# A helical minibinder against a yippee-like protein from tea

A proline in a surface loop, close to a phenylalanine on the adjoining strand, marks this site on protein yippee-like At3g55890 from Camellia sinensis. The site also takes in a short helix and neighboring strands and loops. The starting design, a minibinder of 93 residues, lays its third and fourth helices across this surface.

Target sequence: MWDGREMLYPDTLMVTFNQTTAAHFFLCCQCSTLLVLVKDLMHLIPDIMINAGIFQNVVNVDVAGEAHYRAEDANVVTDVNCKGCRKLLGWKFVFVPVQTKEVQTGRFLLHLKKLLRWDINDEPVENA

Starting binder: DLEELIEELKKQLTPEEMEELDRAFDEVEEVERNGPDDLEVIARAILKLIIAIMKLMARHPDNEALRRLLEAAQERLVRIIIERRERRRRRRQ

Here is the predicted structure of the unmutated complex.
Amino acid sequence: MWDGREMLYPDTLMVTFNQTTAAHFFLCCQCSTLLVLVKDLMHLIPDIMINAGIFQNVVNVDVAGEAHYRAEDANVVTDVNCKGCRKLLGWKFVFVPVQTKEVQTGRFLLHLKKLLRWDINDEPVENA
Amino acid sequence: DLEELIEELKKQLTPEEMEELDRAFDEVEEVERNGPDDLEVIARAILKLIIAIMKLMARHPDNEALRRLLEAAQERLVRIIIERRERRRRRRQ
């Protein structure tokens, strides 16, 4: 459970997760900023050229504003950058007209090569 | 009902904002007129209209006419996407 002081961090700098409730994380491969829990990986995209995952509850990223909305297939998307180092990580699905179990409005597509998987025991595990 | 939303928006948006919205509507109408069976092209035009509406909603976050317009455009896009998928499935048989 978040205590009240941890809510102040999202408004001023970066979100942290309660490590007692999470076993594994994905981090930015460039700066190790914590981005998302492994349990929030919803779907692996099988296209080897894309090599991405669909995630929910991604944190510590900058989502580009409405001026940068673009179409990808039938969806409206916008770029997502690491808040720590500005590396382009993928995109956010701003609007998905025909939602599926995997692809839904509000979820994120992150390129797996741009992520490191980290265990609670402080040993980073690359997601290959 | 659409005409009422447009008249209400004329009162609420700047002339420049209204012109931008009108251009997006005109593109959808032109694409449909020139190729009524080109569902992928029509869907792309409707998606551009949806993006234009979303940009306006960011500047007018509680505007009910924009919200209703967005819902109508979204419903239309969904129907076109579904019809396109049905036509492709039928052609494979």

Every structure and change in binding described here is a computed prediction, not a measured result. Each mutant is built on the best design so far, called the template, and compared with it.

## 1. L47V

Leu47, in binder helix 3, rests against the target's Ala71 and Ala74. With valine in its place the modelled interaction gets stronger, and L47V enters the template.

Val47 reaches both alanines, so a shorter side chain appears sufficient. Nearby, binder Ile51 gains contact with target Tyr69, while binder Ile50 leaves target Phe95, suggesting that the helix settles a little differently.

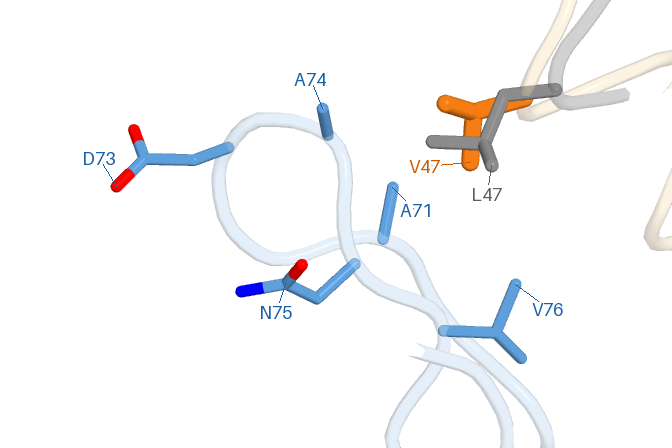
The L47V replacement, with the old side chain in gray, the new one in orange, and target residues Ala71, Asp73, Ala74, Asn75 and Val76 in blue. Each close-up shows one of several predicted models, with close polar atoms joined by dashes; some don't hold up in repeat predictions, and the text doesn't count them.

## 2. I51V

Valine replaces Ile51 of binder helix 3, which lies among the target's Tyr69, Arg70, Ala71 and Val76. Predicted binding is much weaker, and the template stands.

The mutant cannot be placed reliably on the target, so its contacts are unknown. Valine keeps the branching of isoleucine but lacks one carbon, which may be needed to fill the space between these residues.

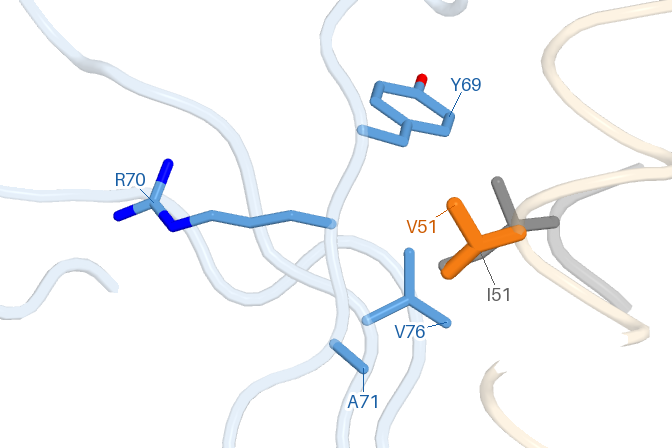
I51V beside target residues Tyr69, Arg70, Ala71 and Val76.

## 3. V41L and K55R

Both replacements fall in binder helix 3, where Val41 has no persistent target contact and Lys55 lies against the target's Glu66 and Ala67. The double mutant is a better predicted binder, and both changes are carried forward.

Leu41 also stays clear of the target. Arg55 rests on Glu66 and forms hydrogen bonds to the target backbone at Glu66, Ala67 and Tyr69. Its guanidinium group suits the exposed carbonyl oxygens typical of a helix end. This is a plausible source of the gain, although neither replacement is tested alone.

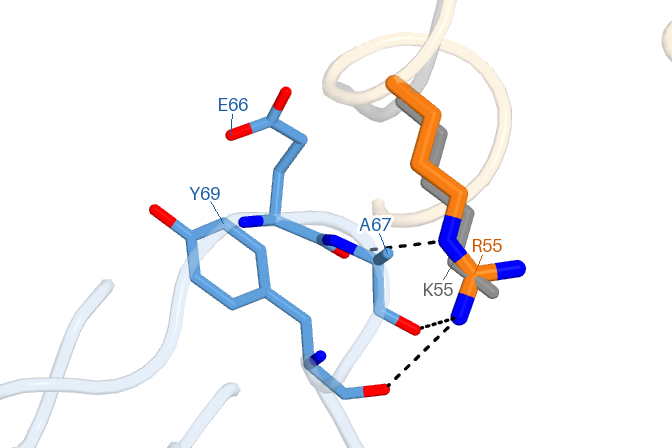
K55R with target residues Glu66, Ala67 and Tyr69.

## 4. I51V

Valine is tried again at binder position 51, where isoleucine now touches the target's Tyr69, Arg70 and Val76. The calculation strongly disfavors the mutant, and Ile51 is retained.

Once more, no dependable arrangement of the complex emerges. The hydrogen bonds available from binder Arg55 apparently cannot make up for a smaller side chain one turn away.

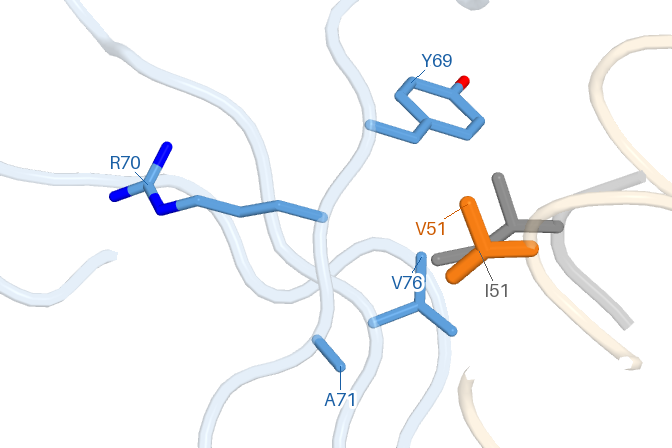
I51V amid target residues Tyr69, Arg70, Ala71 and Val76.

## 5. R55I

Isoleucine takes the place of binder Arg55, which hydrogen-bonds to the target backbone at Glu66, Ala67 and Tyr69. The modelled interaction gets weaker, so the template keeps arginine.

Ile55 still touches Glu66, but a hydrocarbon side chain cannot donate hydrogen bonds. The result supports the inference that polar contact with the backbone is valuable here.

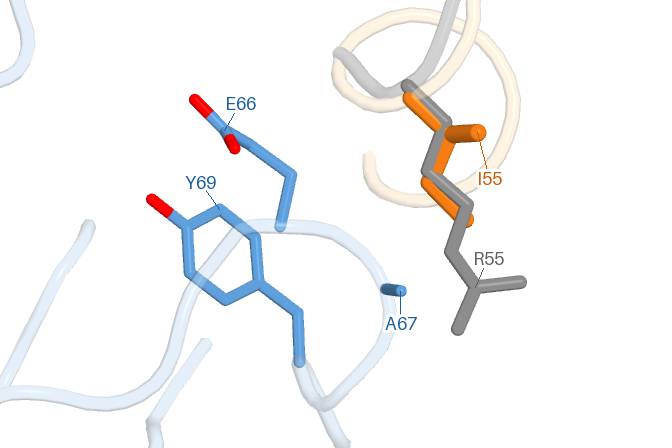
R55I next to target residues Glu66, Ala67 and Tyr69.

## 6. Q74F and L77W

In binder helix 4, Gln74 lies against target Phe95 and Leu77 against target Pro97; they become phenylalanine and tryptophan, respectively. This mutant is expected to be a far weaker binder and is set aside.

Its position on the target is too uncertain for contacts to be assigned. Large, rigid rings may keep the helix from seating, but either replacement, or both, could be responsible.

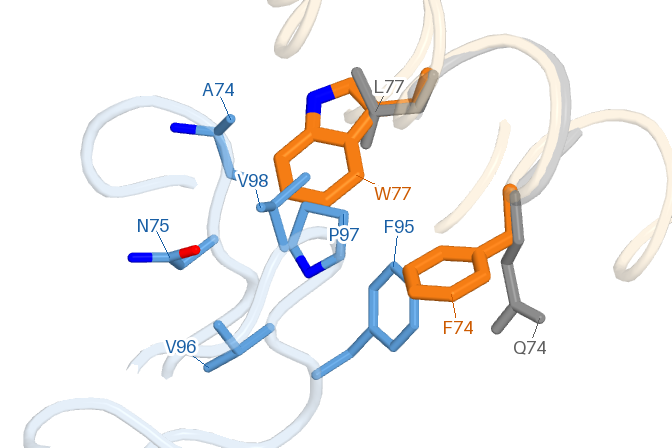
Q74F and L77W, laid onto the earlier design's pose, with target residues including Ala74, Phe95, Pro97 and Val98.

## 7. Q74K

Binder Gln74, the neighbor of target Phe95, is now changed on its own to lysine. Predicted binding is stronger, and the mutant becomes the template.

Lys74 has the same partner. Its flexible methylene chain may lie well along the aromatic ring while leaving the charge in water, though no new contact accounts for the improvement.

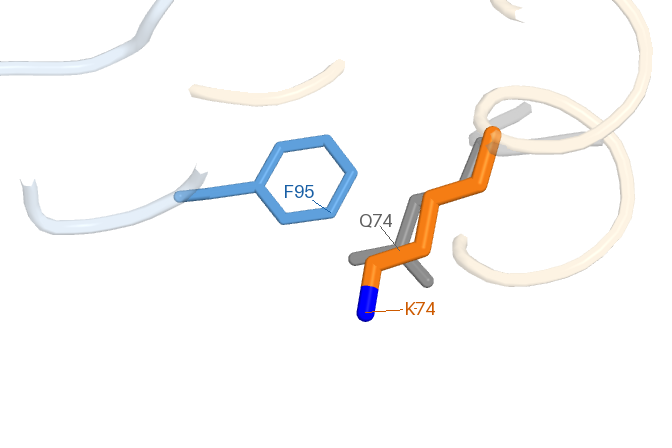
Q74K beside target Phe95.

## 8. V78T

Val78 of binder helix 4 sits against the target's Pro97 and Val98, and threonine exchanges one of its methyl groups for a hydroxyl. The result is a much poorer predicted binder, so valine stays.

Thr78 only grazes these residues. Elsewhere, binder Glu40 comes near the similarly charged target Asp73, and binder Arg55 loses its packing against target Ala67. A hydroxyl may suit this nonpolar patch poorly in the present template, but the distant shifts could also contribute.

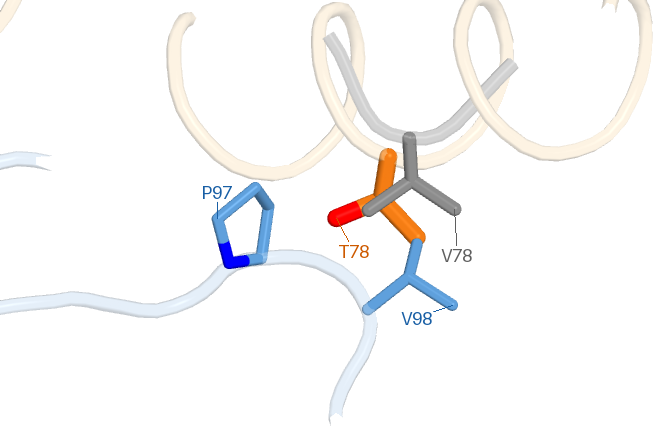
V78T with target residues Pro97 and Val98.

## 9. I50A and L77V

Two binder side chains are shortened: Ile50 in helix 3, which touches target Phe95 in the current template, and Leu77 in helix 4, which touches target Pro97. The modelled interaction gets much weaker, and neither replacement is kept.

Ala50 has no lasting target contact, Val77 still reaches Pro97, and binder Met54 picks up target Val76. The loss of nonpolar bulk may loosen the interface or the helical bundle itself; the two replacements cannot be judged separately.

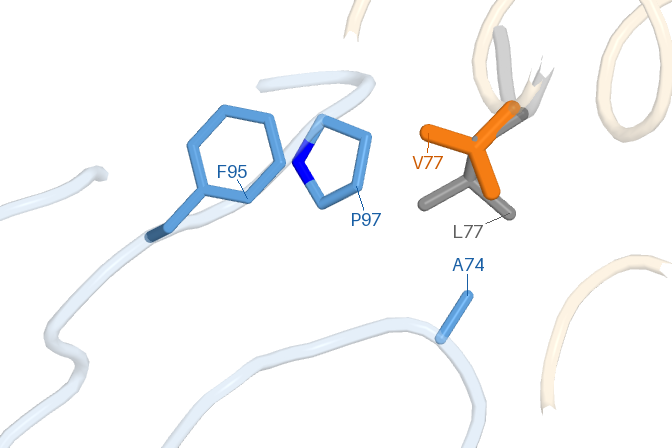
L77V near target residues Ala74, Phe95 and Pro97.

## 10. R85Y

Tyrosine replaces Arg85, which lies late in binder helix 4 and just brushes target Val98. The mutant is disfavored by the calculation, leaving the template unchanged.

Tyr85 finds no stable partner on the target. The loss of so light a contact hardly explains the result, and the arginine's charge or its preference for helices may matter.

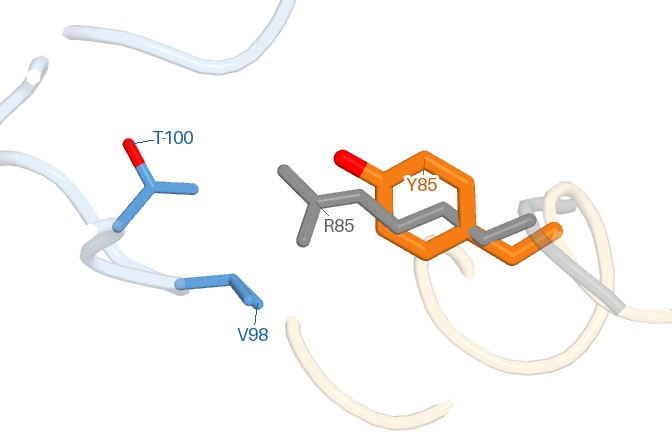
R85Y with target residues Val98 and Thr100.

## 11. I81V

Ile81 of binder helix 4, in contact with the target's Ala74, Pro97 and Val98, is shortened to valine. The mutant is expected to be a stronger binder, and I81V joins the template.

Val81 retains only Val98. Binder Ile50 also loses target Phe95, and binder Val78 loses target Val98. These losses do not explain the gain, although a smaller side chain might let the helix sit against the target loops with less strain.

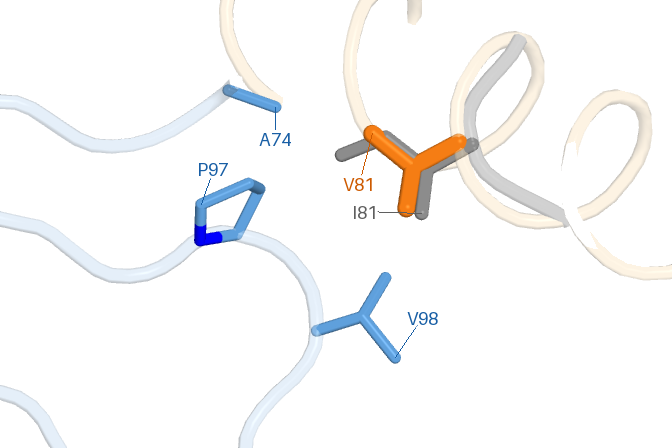
I81V beside target residues Ala74, Pro97 and Val98.

## 12. H60N

His60, in a binder loop with no regular target contact, becomes asparagine. Predicted binding is about the same, and the template keeps histidine.

Asn60 is likewise away from the interface, which probably accounts for the tolerance.

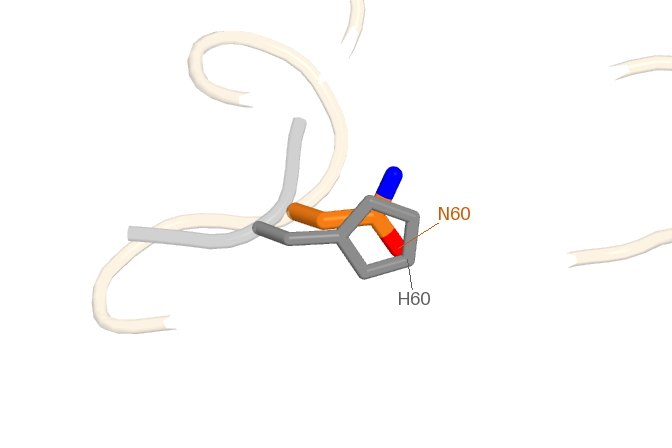
H60N, with no target residue close enough to be drawn.

## 13. R87A

Alanine replaces Arg87, a residue of binder helix 4 that does not engage the target. The modelled interaction is essentially unchanged, and the replacement is not adopted.

Ala87 makes no consistent contact either, so neither length nor charge seems important at this position.

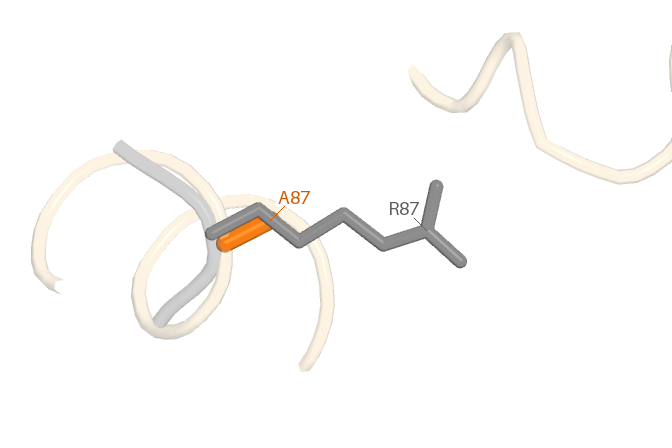
R87A, with no target residue within drawing range.

## 14. L77M

Binder Leu77, resting on target Pro97, is exchanged for methionine. The calculation favors neither design clearly, so leucine remains.

Met77 touches the target's Ala74 as well as Pro97. Binder residues Ile50, Ile51 and Val81 gain contact with the target's Phe95, Ala71 and Pro97, respectively, while binder Val47 loses target Ala74. A flexible nonpolar side chain of similar size seems an adequate substitute, and the added contacts bring no evident advantage.

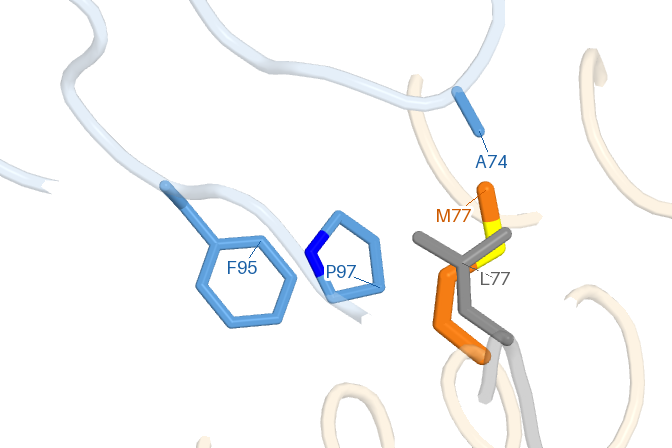
L77M with target residues Ala74, Phe95 and Pro97.

## 15. M54Y and R85W

Aromatic residues replace Met54 of binder helix 3, which lies against target Tyr69, and Arg85 of helix 4, which now rests on target Val98. The mutant is a poorer predicted binder and is not carried forward.

Tyr54 keeps Tyr69 and adds target Val94, whereas Trp85 has no sustained contact. The outcome resembles that of R85Y, which hints that position 85 is unsuited to aromatic rings, but the effect of M54Y alone is unknown.

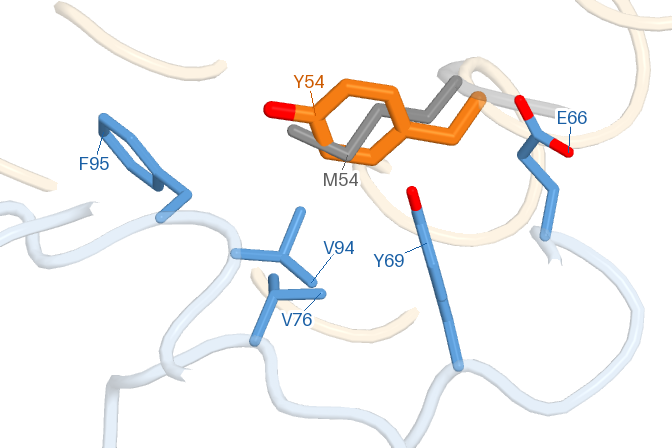
M54Y among target residues Glu66, Tyr69, Val76, Val94 and Phe95.

## 16. P15A and V78T

Pro15, off the interface in binder helix 2, becomes alanine, and binder Val78, now touching only target Pro97, becomes threonine. Predicted binding hardly changes, and the template is retained.

Ala15 stays away from the target, and Thr78 again makes only glancing contact with Pro97 and Val98. The large penalty in mutant 8 therefore seems to depend on context. Either P15A or the intervening I81V could alter the cost of threonine, and the contacts do not settle which.

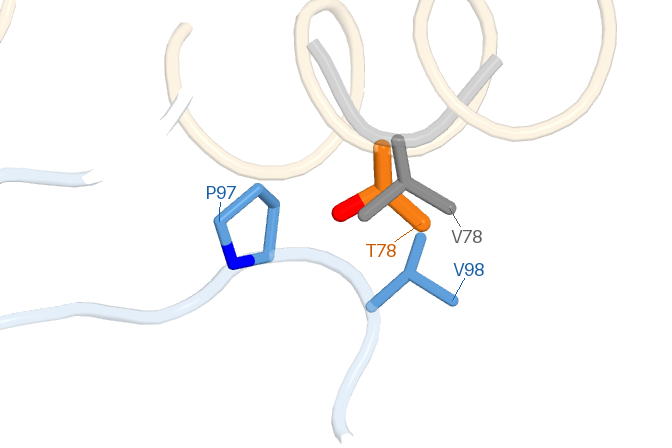
V78T alongside target residues Pro97 and Val98.

## The resulting design

The best design is mutant 11, which carries V41L, L47V, K55R, Q74K and I81V. It is a far better predicted binder than the starting design, and its interface is modelled with confidence.

Final binder: DLEELIEELKKQLTPEEMEELDRAFDEVEEVERNGPDDLELIARAIVKLIIAIMRLMARHPDNEALRRLLEAAKERLVRIVIERRERRRRRRQ

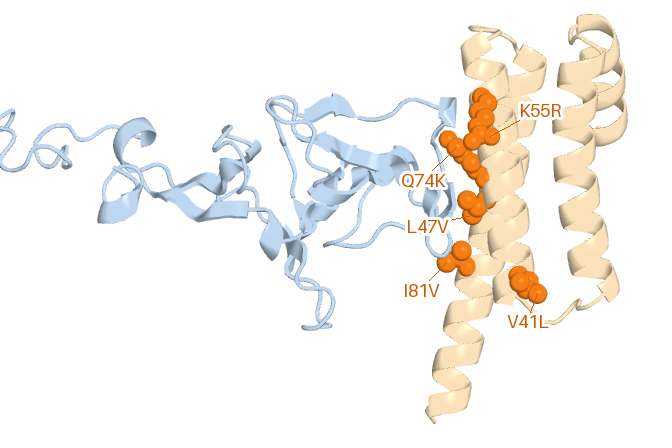
The whole final complex, with the target in pale blue, the binder in pale orange, and the side chains that differ from the start as orange spheres.

## What the predictions favor

On binder helix 3, the predictions favor nonpolar side chains of closely matched size: valine at 47 against the target's Ala71 and Ala74, and isoleucine at 51 against its Tyr69, Arg70 and Val76. At 55 they favor arginine, which can hydrogen-bond to the backbone where the target helix ends. Binder Met54 and Ala58 complete this face against target Tyr69 and Glu66, though neither is tested alone.

On binder helix 4, they favor lysine at 74 beside target Phe95, leucine or methionine at 77 and valine at 78 against target Pro97, and valine at 81 and arginine at 85 against target Val98. Target Asp73 forms a salt bridge with binder Arg84 but also lies near the like charge of binder Glu40; both binder positions are untested.

The calculations argue against shortening binder Ile51, removing the hydrogen-bond donors at 55, or placing an aromatic ring at 85. They also disfavor aromatic rings at 74 and 77 together and the joint shortening of 50 and 77, while threonine at 78 is at best neutral. Side-chain size is best judged position by position, since the same change from isoleucine to valine strengthens predicted binding at 81 and greatly weakens it at 51.